Biochemist: The target is homoarginine-6-hydroxylase 2-ODD-C23.2 from Arabidopsis thaliana: MVIYHRKVVFTYVRAKRFYHFLNIEMVTDFKSLLPVIDISPLLAKCDDFDMAEDAGVVEVVGKLDRACRDVGFFYVIGHGISDDLINKVKEMTHQFFELPYEEKLKIKITPTAGYRGYQRIGVNFTSGKQDMHEAIDCYREFKQGKHGDIGKVLEGPNQWPGNPQEYKDLMEKYIKLCTDLSRNILRGISLALGGSPYEFEGKMLRDPFWVMRIIGYPGVNQENVIGCGAHTDYGLLTLINQDDDKTALQVKNVDGDWIPAIPIPGSFICNIGDMLTILSNGVYQSTLHKVINNSPKYRVCVAFFYETNFEAEVEPLDIFKEKHPRKETSQVAKRVVYGQHLINKVLTTFANLVENS

The starting minibinder is: DERVKRLIELLEELLKEVEELIKNGDLEELIKAAEWLLLEVKYLIFLARMLMEQGDLEAARRLLQLATELINLAQEIVDLALKLNPDSEEAKRLLEEVKKLIDRLEQLLEEIKN

Modelled complex:
């Protein structure tokens, strides 16, 4: 009967939600797990003048504070970016990396391409060990001359794959959404540190640079293959969109243990970087992480890095020095010029690519 | 006093950056300039509300008056952007934000009177 079928469908939908909740809880109870933060209350209020007083925002801010003080990594759910878009980004990336090698090389990294484009498998090293991945390097595009002689090195358009045909349009939409999401998460983090919502959108921060690495990890027949060696991220905040069916990312917790970042469907993995450590006056510490591949299947990871302004001289923000004073600040208080560091890393990485080709 | 001096210094730097952005009349740069001004308005409103809660109504009023001047500048820039491209969704969104911020400023200034 129609009523009986509706009751069965309703029970199935409720059971599916309960099963998903239990699956998340089972992952959470599985030793040394990363926090899962639903940021939808933050996003609902992040443009409002009174967001700091909203009870839902206060709850999210507390969770962000705890995650950033403890491990510096967390899952983000309720982010408002559709599952279809997140999955299309990965699907089209899979399609590109499946192309013949000669097709991928049409967009290879060169100095004349502004150090933007494709890198083949096996030419990257982290801490002297070979990284078993291929990648597309992308950077924010900017007008010629905007960042002086130093920025000239990175001028030019990104080299987007022509196959699949709509890859560029998809990725540019995705980048805008990731930029907006990162900014809104940083408003929550600013509140967590005791500032206004906007402390990461002030001088030297209001025109943020970004980096995107589109990474493919080939399948392996042996255990513990290094996909990406241990490192911290340089910028403010990283959003990781990765294949859901494989665990490869490992994060070093405050106890010094490596814990797995088990994929949660529909989430981003989010972590803080070195510039946020400096800006927060050391209250939040960037976290060592690595990629260890144990799967025979190909895995895609799209990493979006939200940074400072290109020209920023990064030092602790005055408000956070006042609210979180430190006895010894020599390491955290050092001025760092973001754009110079980025260019130095880009040039060093490219020189290593040529040497190891 | 040191906080006020620092706020003025940062505002002056923002206004220099805005002037650089708008000098060529480029739509994308006009939109960015307006966004940065409206962000500063939101920050000033946040500070003013903190001062109102602390009972320092005269300082709050002065910050809200400064915010009013910045939003008027932002509206002029948004109006120029709409003259360049009446169909710009970004400029239309900024115009809506300007209207909401004006309403909020008027509400807060009225609360100070009472």

Structural biologist: All structures and binding outcomes here are computed predictions, with no measurements behind them.

Biochemist: Can a variant with p.Leu11Ala, p.Val18Ala and p.Leu30Ala out-bind the starting design?

Structural biologist: No, it is predicted to fall slightly short, so the start remains our working design. Binder positions 11 and 18 in helix 1, and 30 in helix 2, make no steady target contact before or after. The contacts don't explain the dip.

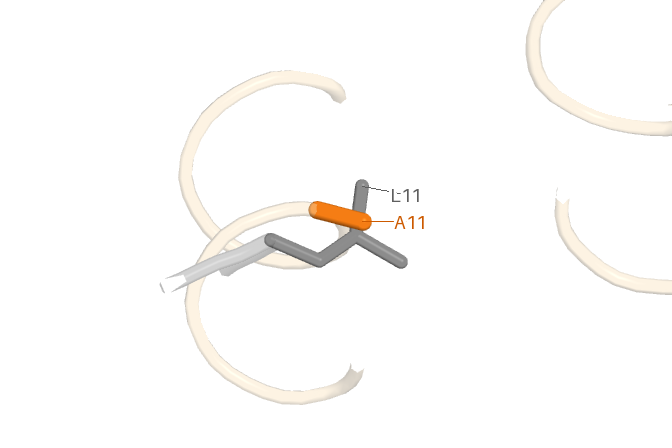
Close-up of p.Leu11Ala, old side chain gray and new orange, with no target residue (blue in other close-ups) near enough to draw. Throughout, dashed lines are the polar contacts of just the one model drawn; the description keeps to bonds found in a majority of the models.

Biochemist: If we combine those three mutations with p.Leu10Ile and p.Glu17Tyr, does the binder hold on any differently?

Structural biologist: Yes, it is predicted to hold slightly better, and all five enter the working design. In helix 1, Leu10 lay against target Lys203, whereas Ile10 only grazes target Arg206, and Tyr17 gives up Glu17's salt bridge to that arginine. Binder Glu40 now pairs with it instead, and binder Arg49 hydrogen-bonds to the backbone of target Phe49. Those gains may offset the losses, but neither added mutation can be credited alone.

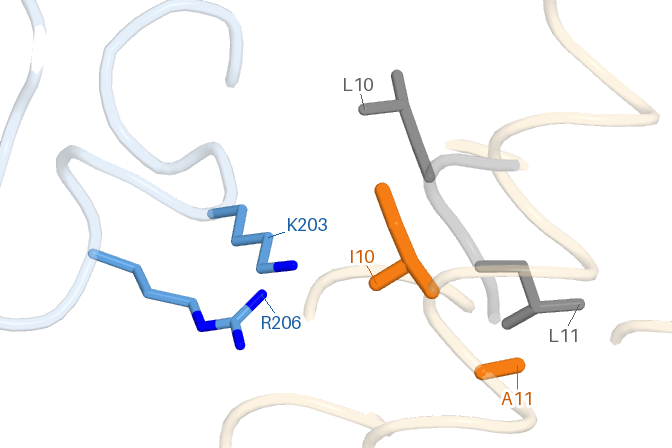
The mutations p.Leu10Ile and p.Leu11Ala, with target Lys203 and Arg206.

Biochemist: Briefly, how do p.Tyr17Glu, p.Leu47Glu and p.Leu101Ala change binding?

Structural biologist: They greatly boost predicted binding and are carried forward. The restored Glu17 forms salt bridges with target Lys203 and Arg206. In helix 4, Ala101 still touches target Phe49, as leucine did, and perhaps leaves the ring more room. In helix 2, Leu47 had no steady partner, while Glu47 sits near target Glu199, normally an unfavorable pairing of like charges. The gain belongs to the three together.

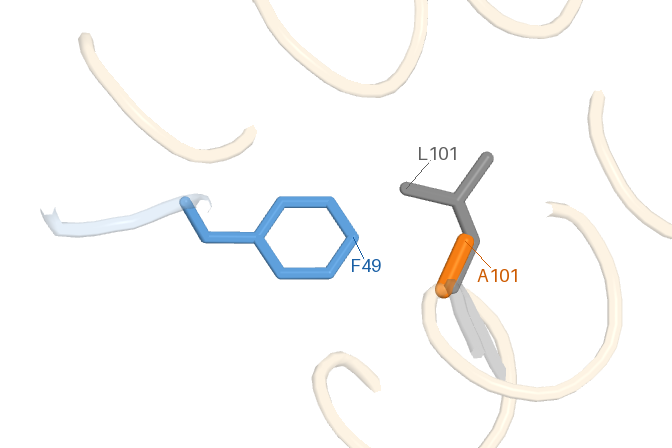
The mutation p.Leu101Ala, with target Phe49.

Biochemist: Should I expect p.Leu39Ile with p.Glu47Tyr to boost binding?

Structural biologist: No, expect no real change, so the working design stays. Tyr47 replaces the like-charge pairing with a hydrogen bond to target Glu199, and also rests on target Ser196 and bonds to its backbone. On the same helix, Ile39 keeps leucine's contact with target Tyr198 but loses target Glu201. The tidier chemistry at 47 brings no net gain here.

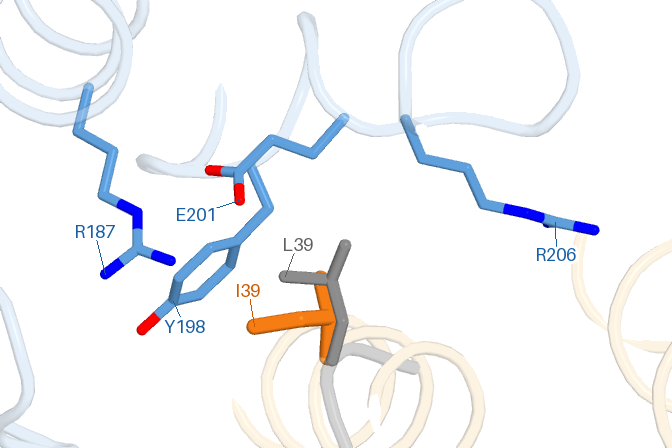
The mutation p.Leu39Ile, with target Arg187, Tyr198, Glu201 and Arg206.

Biochemist: Suppose I introduce p.Arg3Gln. What happens to binding?

Structural biologist: Predicted binding stays put, and we keep Arg3. This helix 1 arginine only brushes target Ile319 and Glu322, and glutamine has no lasting contact. The bridge from binder Glu17 to target Arg206 also goes, at no evident cost.

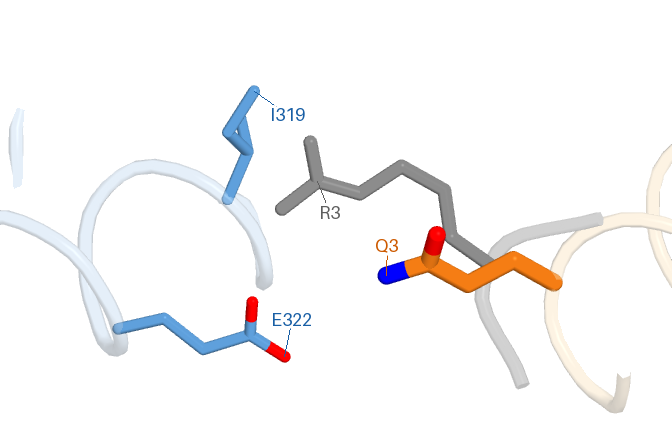
The mutation p.Arg3Gln, with target Ile319 and Glu322.

Biochemist: Do p.Ile10Arg, p.Glu47Ala and p.Ala101Leu weaken the interaction?

Structural biologist: Yes, the modelled interaction is far weaker, and none is kept. Arg10, like isoleucine, finds no steady partner, and Ala47 has none either. Leu101 still meets target Phe49, but binder Lys42 loses its contact with that ring, and binder Tyr43 comes off target Ser196. Crowding by the larger leucine is one possible cause.

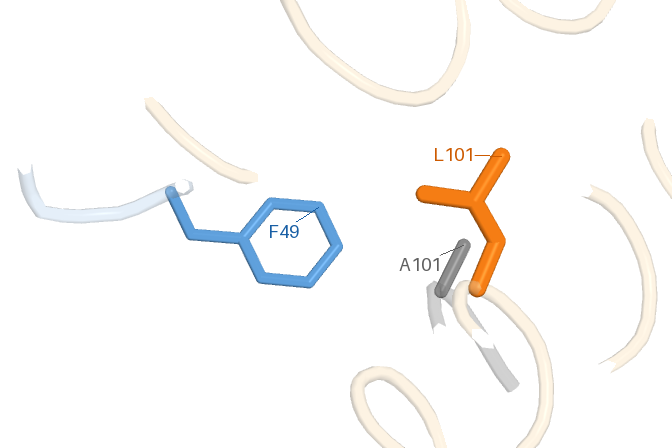
The mutation p.Ala101Leu, with target Phe49.

Biochemist: Can p.Glu47Tyr alone out-bind the working design?

Structural biologist: No, the prediction is a tie, so Glu47 stays. Tyr47 lies against target Ser196, and both it and binder Tyr43 hydrogen-bond to target Glu199, while binder Glu17 loses its bridge to target Arg206. I infer that the like-charge pairing at 47 costs little.

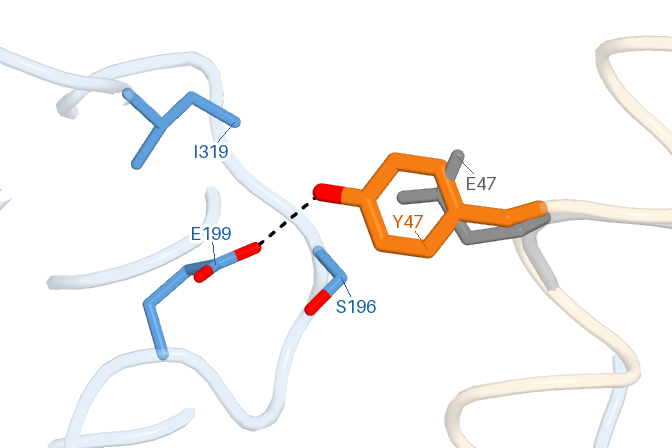
The mutation p.Glu47Tyr, with target Ser196, Glu199 and Ile319.

Biochemist: If we swap in p.Ile10Trp, p.Glu47Leu and p.Ala101Leu, does the hold change?

Structural biologist: Yes, the binder is predicted to lose much of its hold, so we drop this variant. Trp10 reaches target Gly202 and Lys203, which isoleucine did not, Leu47 has no steady partner, and Leu101 remains against target Phe49. The added contacts don't rescue it. Leu101 and a nonpolar residue at 47 are shared with the previous large decline.

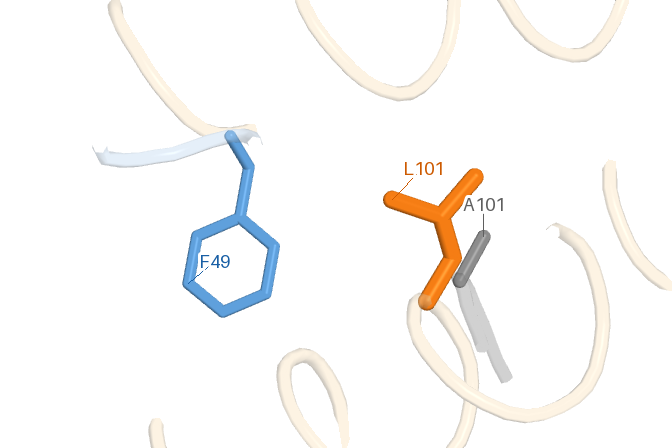
The mutation p.Ala101Leu beside target Phe49.

Biochemist: How does p.Ala30Leu change binding?

Structural biologist: It slightly boosts predicted binding, so Leu30 returns to the working design. Neither residue contacts the target steadily, but target Glu199 gains a salt bridge from binder Arg3 and a hydrogen bond from binder Tyr43. The effect seems indirect, possibly through the binder's own packing.

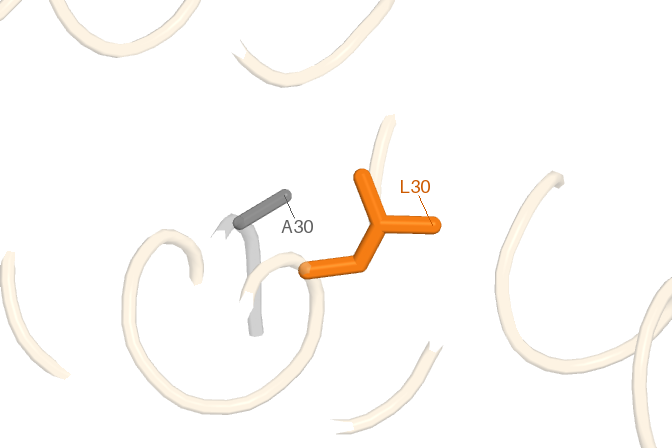
The mutation p.Ala30Leu, with no target residue near enough to draw.

Biochemist: With Leu30 in place, should I expect a boost from p.Glu47Tyr?

Structural biologist: No, expect no change, and the working design keeps Glu47. Tyrosine again meets target Ser196 and hydrogen-bonds to target Glu199. Binder Arg3 switches its salt bridge from target Glu199 to Glu322, and binder Glu17 pairs with target Lys203, without a net benefit.

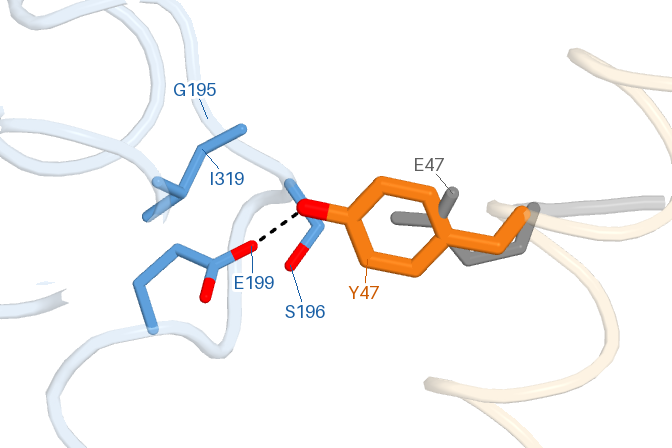
The mutation p.Glu47Tyr, with target Gly195, Ser196, Glu199 and Ile319.

Biochemist: Say I introduce p.Ile10Leu, p.Glu47Leu and p.Ala101Leu. What happens?

Structural biologist: Computed binding decreases sharply, so these original leucines stay out. Leu10 regains target Lys203, Leu47 makes no lasting contact, and Leu101 touches target Phe49 as alanine did. The contacts alone don't explain the fall. All three steep declines so far differ at 10 but restore Leu101 and make 47 nonpolar, which implicates those two changes without separating them.

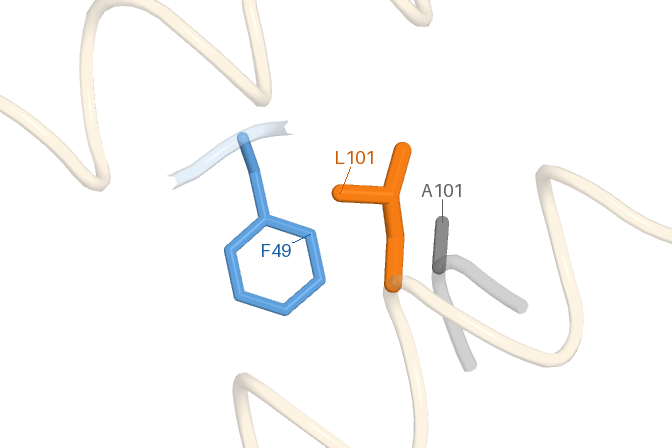
The mutation p.Ala101Leu and target Phe49.

Biochemist: Does p.Leu39Ile with p.Glu47Tyr weaken the interaction now that Leu30 is back?

Structural biologist: No, the modelled interaction tightens slightly, and both join the working design. This time Ile39 retains both of leucine's partners, target Tyr198 and Glu201. Tyr47 makes its usual contacts with target Ser196 and Glu199, and new salt bridges include binder Lys32 to target Asp207. The same pair tied with Ala30, so this small benefit appears to depend on context.

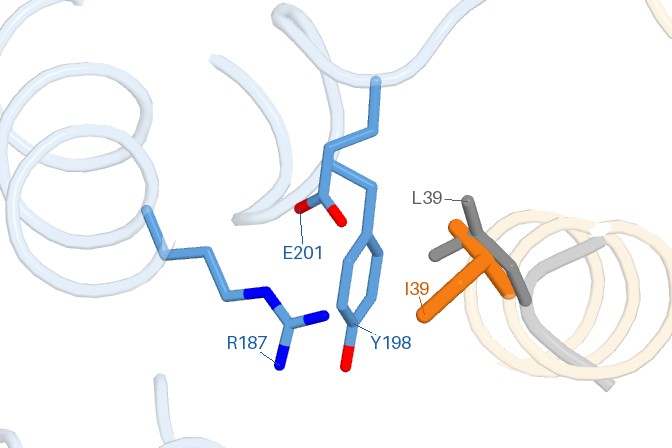
The mutation p.Leu39Ile, with target Arg187, Tyr198 and Glu201.

Biochemist: Can a variant with p.Ile45Phe and p.Leu80Ala out-bind that design?

Structural biologist: No, it ties in the predictions and isn't adopted. In helix 2, Phe45 sits against target Phe49, as isoleucine did. That target ring gains binder Lys100 but loses binder Ala101, which looks like an even trade. Position 80, in helix 3, has no steady target contact either way.

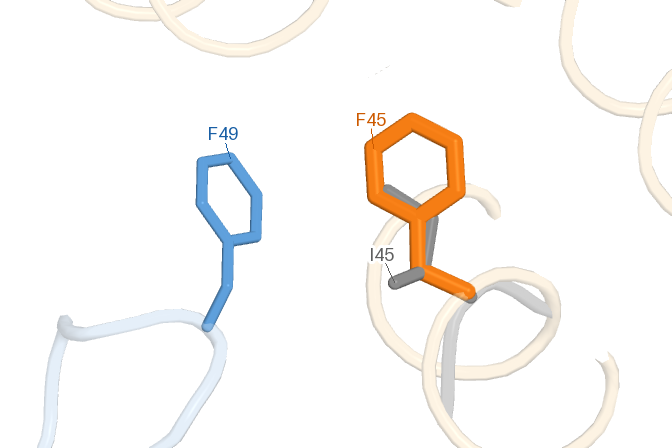
The mutation p.Ile45Phe, with target Phe49.

Biochemist: If we swap in p.Ile10Ala and p.Ile39Leu, does the binder hold on differently?

Structural biologist: Not really; the predicted hold is as before, and the working design stands. Neither Ile10 nor Ala10 engages the target, and Leu39 covers target Tyr198 and Glu201 just as Ile39 does. Either aliphatic side chain seems to suit that patch.

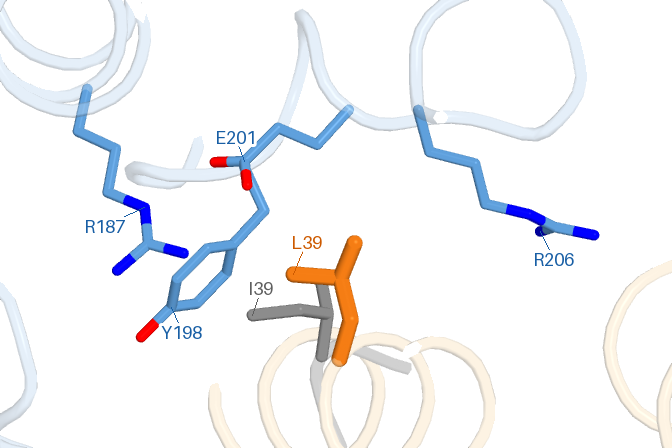
The mutation p.Ile39Leu, with target Arg187, Tyr198, Glu201 and Arg206.

Biochemist: How does p.Asp1Ser change binding?

Structural biologist: It leaves predicted binding as is, so Asp1 remains. The binder's first residue lies in a loop, without a steady target partner in either form. Elsewhere, binder Glu90 gains a salt bridge to target Lys176, while those to target Asp318 and Lys203 lapse.

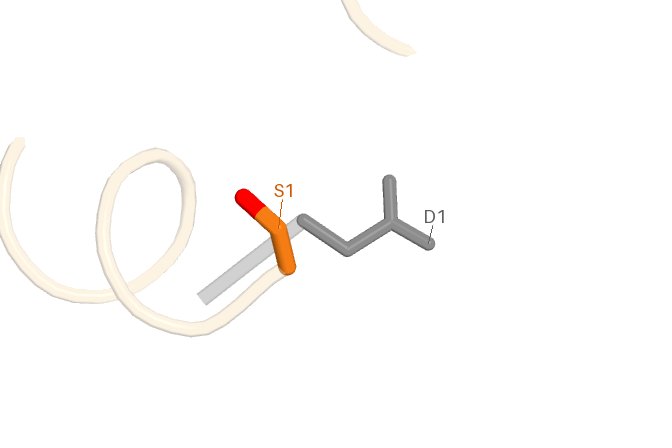
The mutation p.Asp1Ser, with no target residue near enough to draw.

Biochemist: Should I expect p.Ile10Arg, p.Glu40Asp and p.Ile45Phe to boost binding?

Structural biologist: Yes, a boost is predicted, and all three are carried forward. Where Ile10 had no partner, Arg10 hydrogen-bonds to the backbone of target Tyr198 and Glu201 and lies against target Gly202. It also approaches the like-charged target Arg206, but Asp40 in helix 2 forms a salt bridge to that residue, which Glu40 was no longer doing. Phe45 keeps the contact with target Phe49.

Arg10 found no partner in the earlier variant with Glu40, so the shorter acid may help it settle by offsetting the nearby positive charge. That is an inference, since the variants differ elsewhere too.

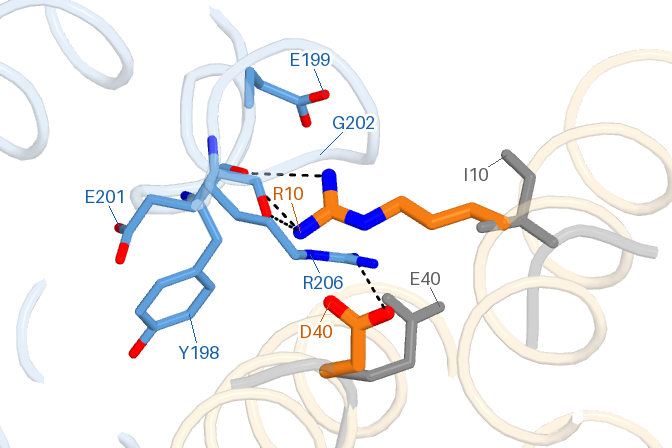
The mutations p.Ile10Arg and p.Glu40Asp, with target Tyr198, Glu199, Glu201, Gly202 and Arg206.

Biochemist: Do p.Leu14Trp and p.Lys42Ile weaken the interaction?

Structural biologist: Yes, the predicted interaction is far weaker, and neither is kept. Leu14 in helix 1 rested on target Arg206. Lys42 in helix 2 hydrogen-bonded to the backbone of target Asp47 and lay against target Phe49 and Tyr198. The variant cannot be placed reliably on the target, so its contacts are unknown. Tryptophan may be too bulky, and isoleucine lacks lysine's reach and amino group; either could be responsible.

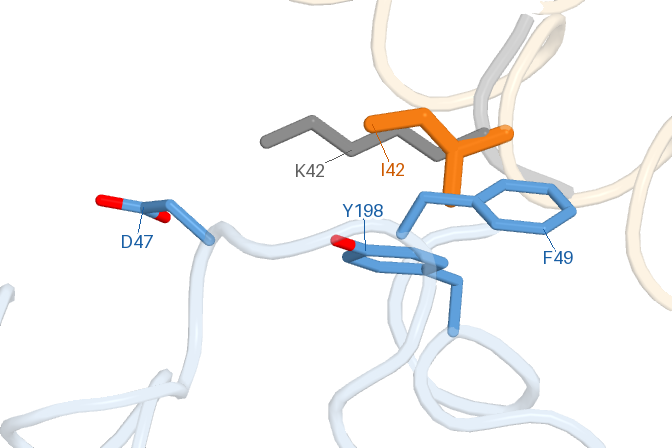
The mutation p.Lys42Ile, with target Asp47, Phe49 and Tyr198.

Biochemist: Suppose I introduce p.Arg104Lys. What happens to binding?

Structural biologist: It stays put in the predictions, and Arg104 remains. At this helix 4 position, both residues lean on target Phe49 and form a salt bridge with target Asp50. A long chain with a positive tip seems to serve in either form.

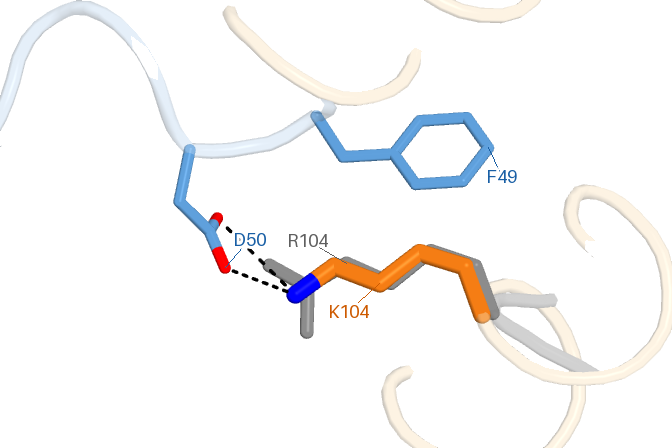
The mutation p.Arg104Lys, with target Phe49 and Asp50.

Biochemist: Which design comes out best overall?

Structural biologist: The one carrying p.Leu10Arg, p.Leu11Ala, p.Val18Ala, p.Leu39Ile, p.Glu40Asp, p.Ile45Phe, p.Leu47Tyr and p.Leu101Ala. It has a confidently modelled interface and is predicted to bind far better than the start: DERVKRLIERAEELLKEAEELIKNGDLEELIKAAEWLLIDVKYLFFYARMLMEQGDLEAARRLLQLATELINLAQEIVDLALKLNPDSEEAKRLLEEVKKAIDRLEQLLEEIKN

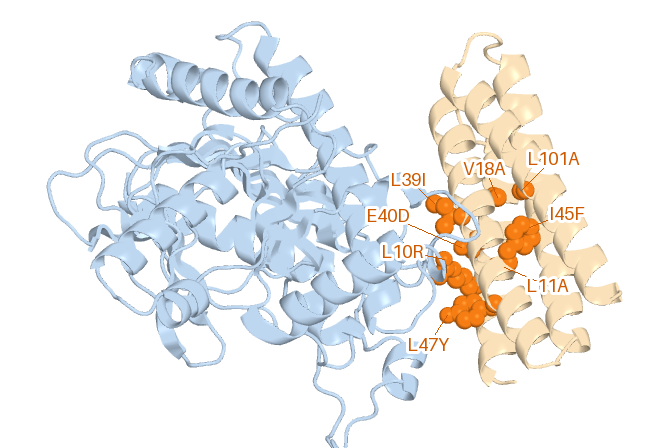
The whole final complex, target pale blue and binder pale orange, with side chains that differ from the start as orange spheres.

Biochemist: So what does this target want from a binder?

Structural biologist: The predictions favor helix 2 lying along the target's loop residues from Ser196 to Asp207. It presents aromatic Trp36, Tyr43 and Phe46, though these are never varied, and leucine or isoleucine at 39. Around target Arg206, the favored arrangement has binder Leu14 and an acid at 40, with binder Arg10 bonding to the nearby target backbone.

At target Phe49, the predictions favor binder Lys42, isoleucine or phenylalanine at 45, a small residue at 101, and a long positive side chain at 104 that also reaches target Asp50. Binder position 47 accepts tyrosine or glutamate, and leucine at 30 helps slightly without a steady target contact.

They disfavor Leu101 combined with leucine or alanine at 47, and Trp14 combined with Ile42, although neither pair is separated. Avoid judging a variant by added contacts alone, since several gain hydrogen bonds or salt bridges with no rise in predicted binding.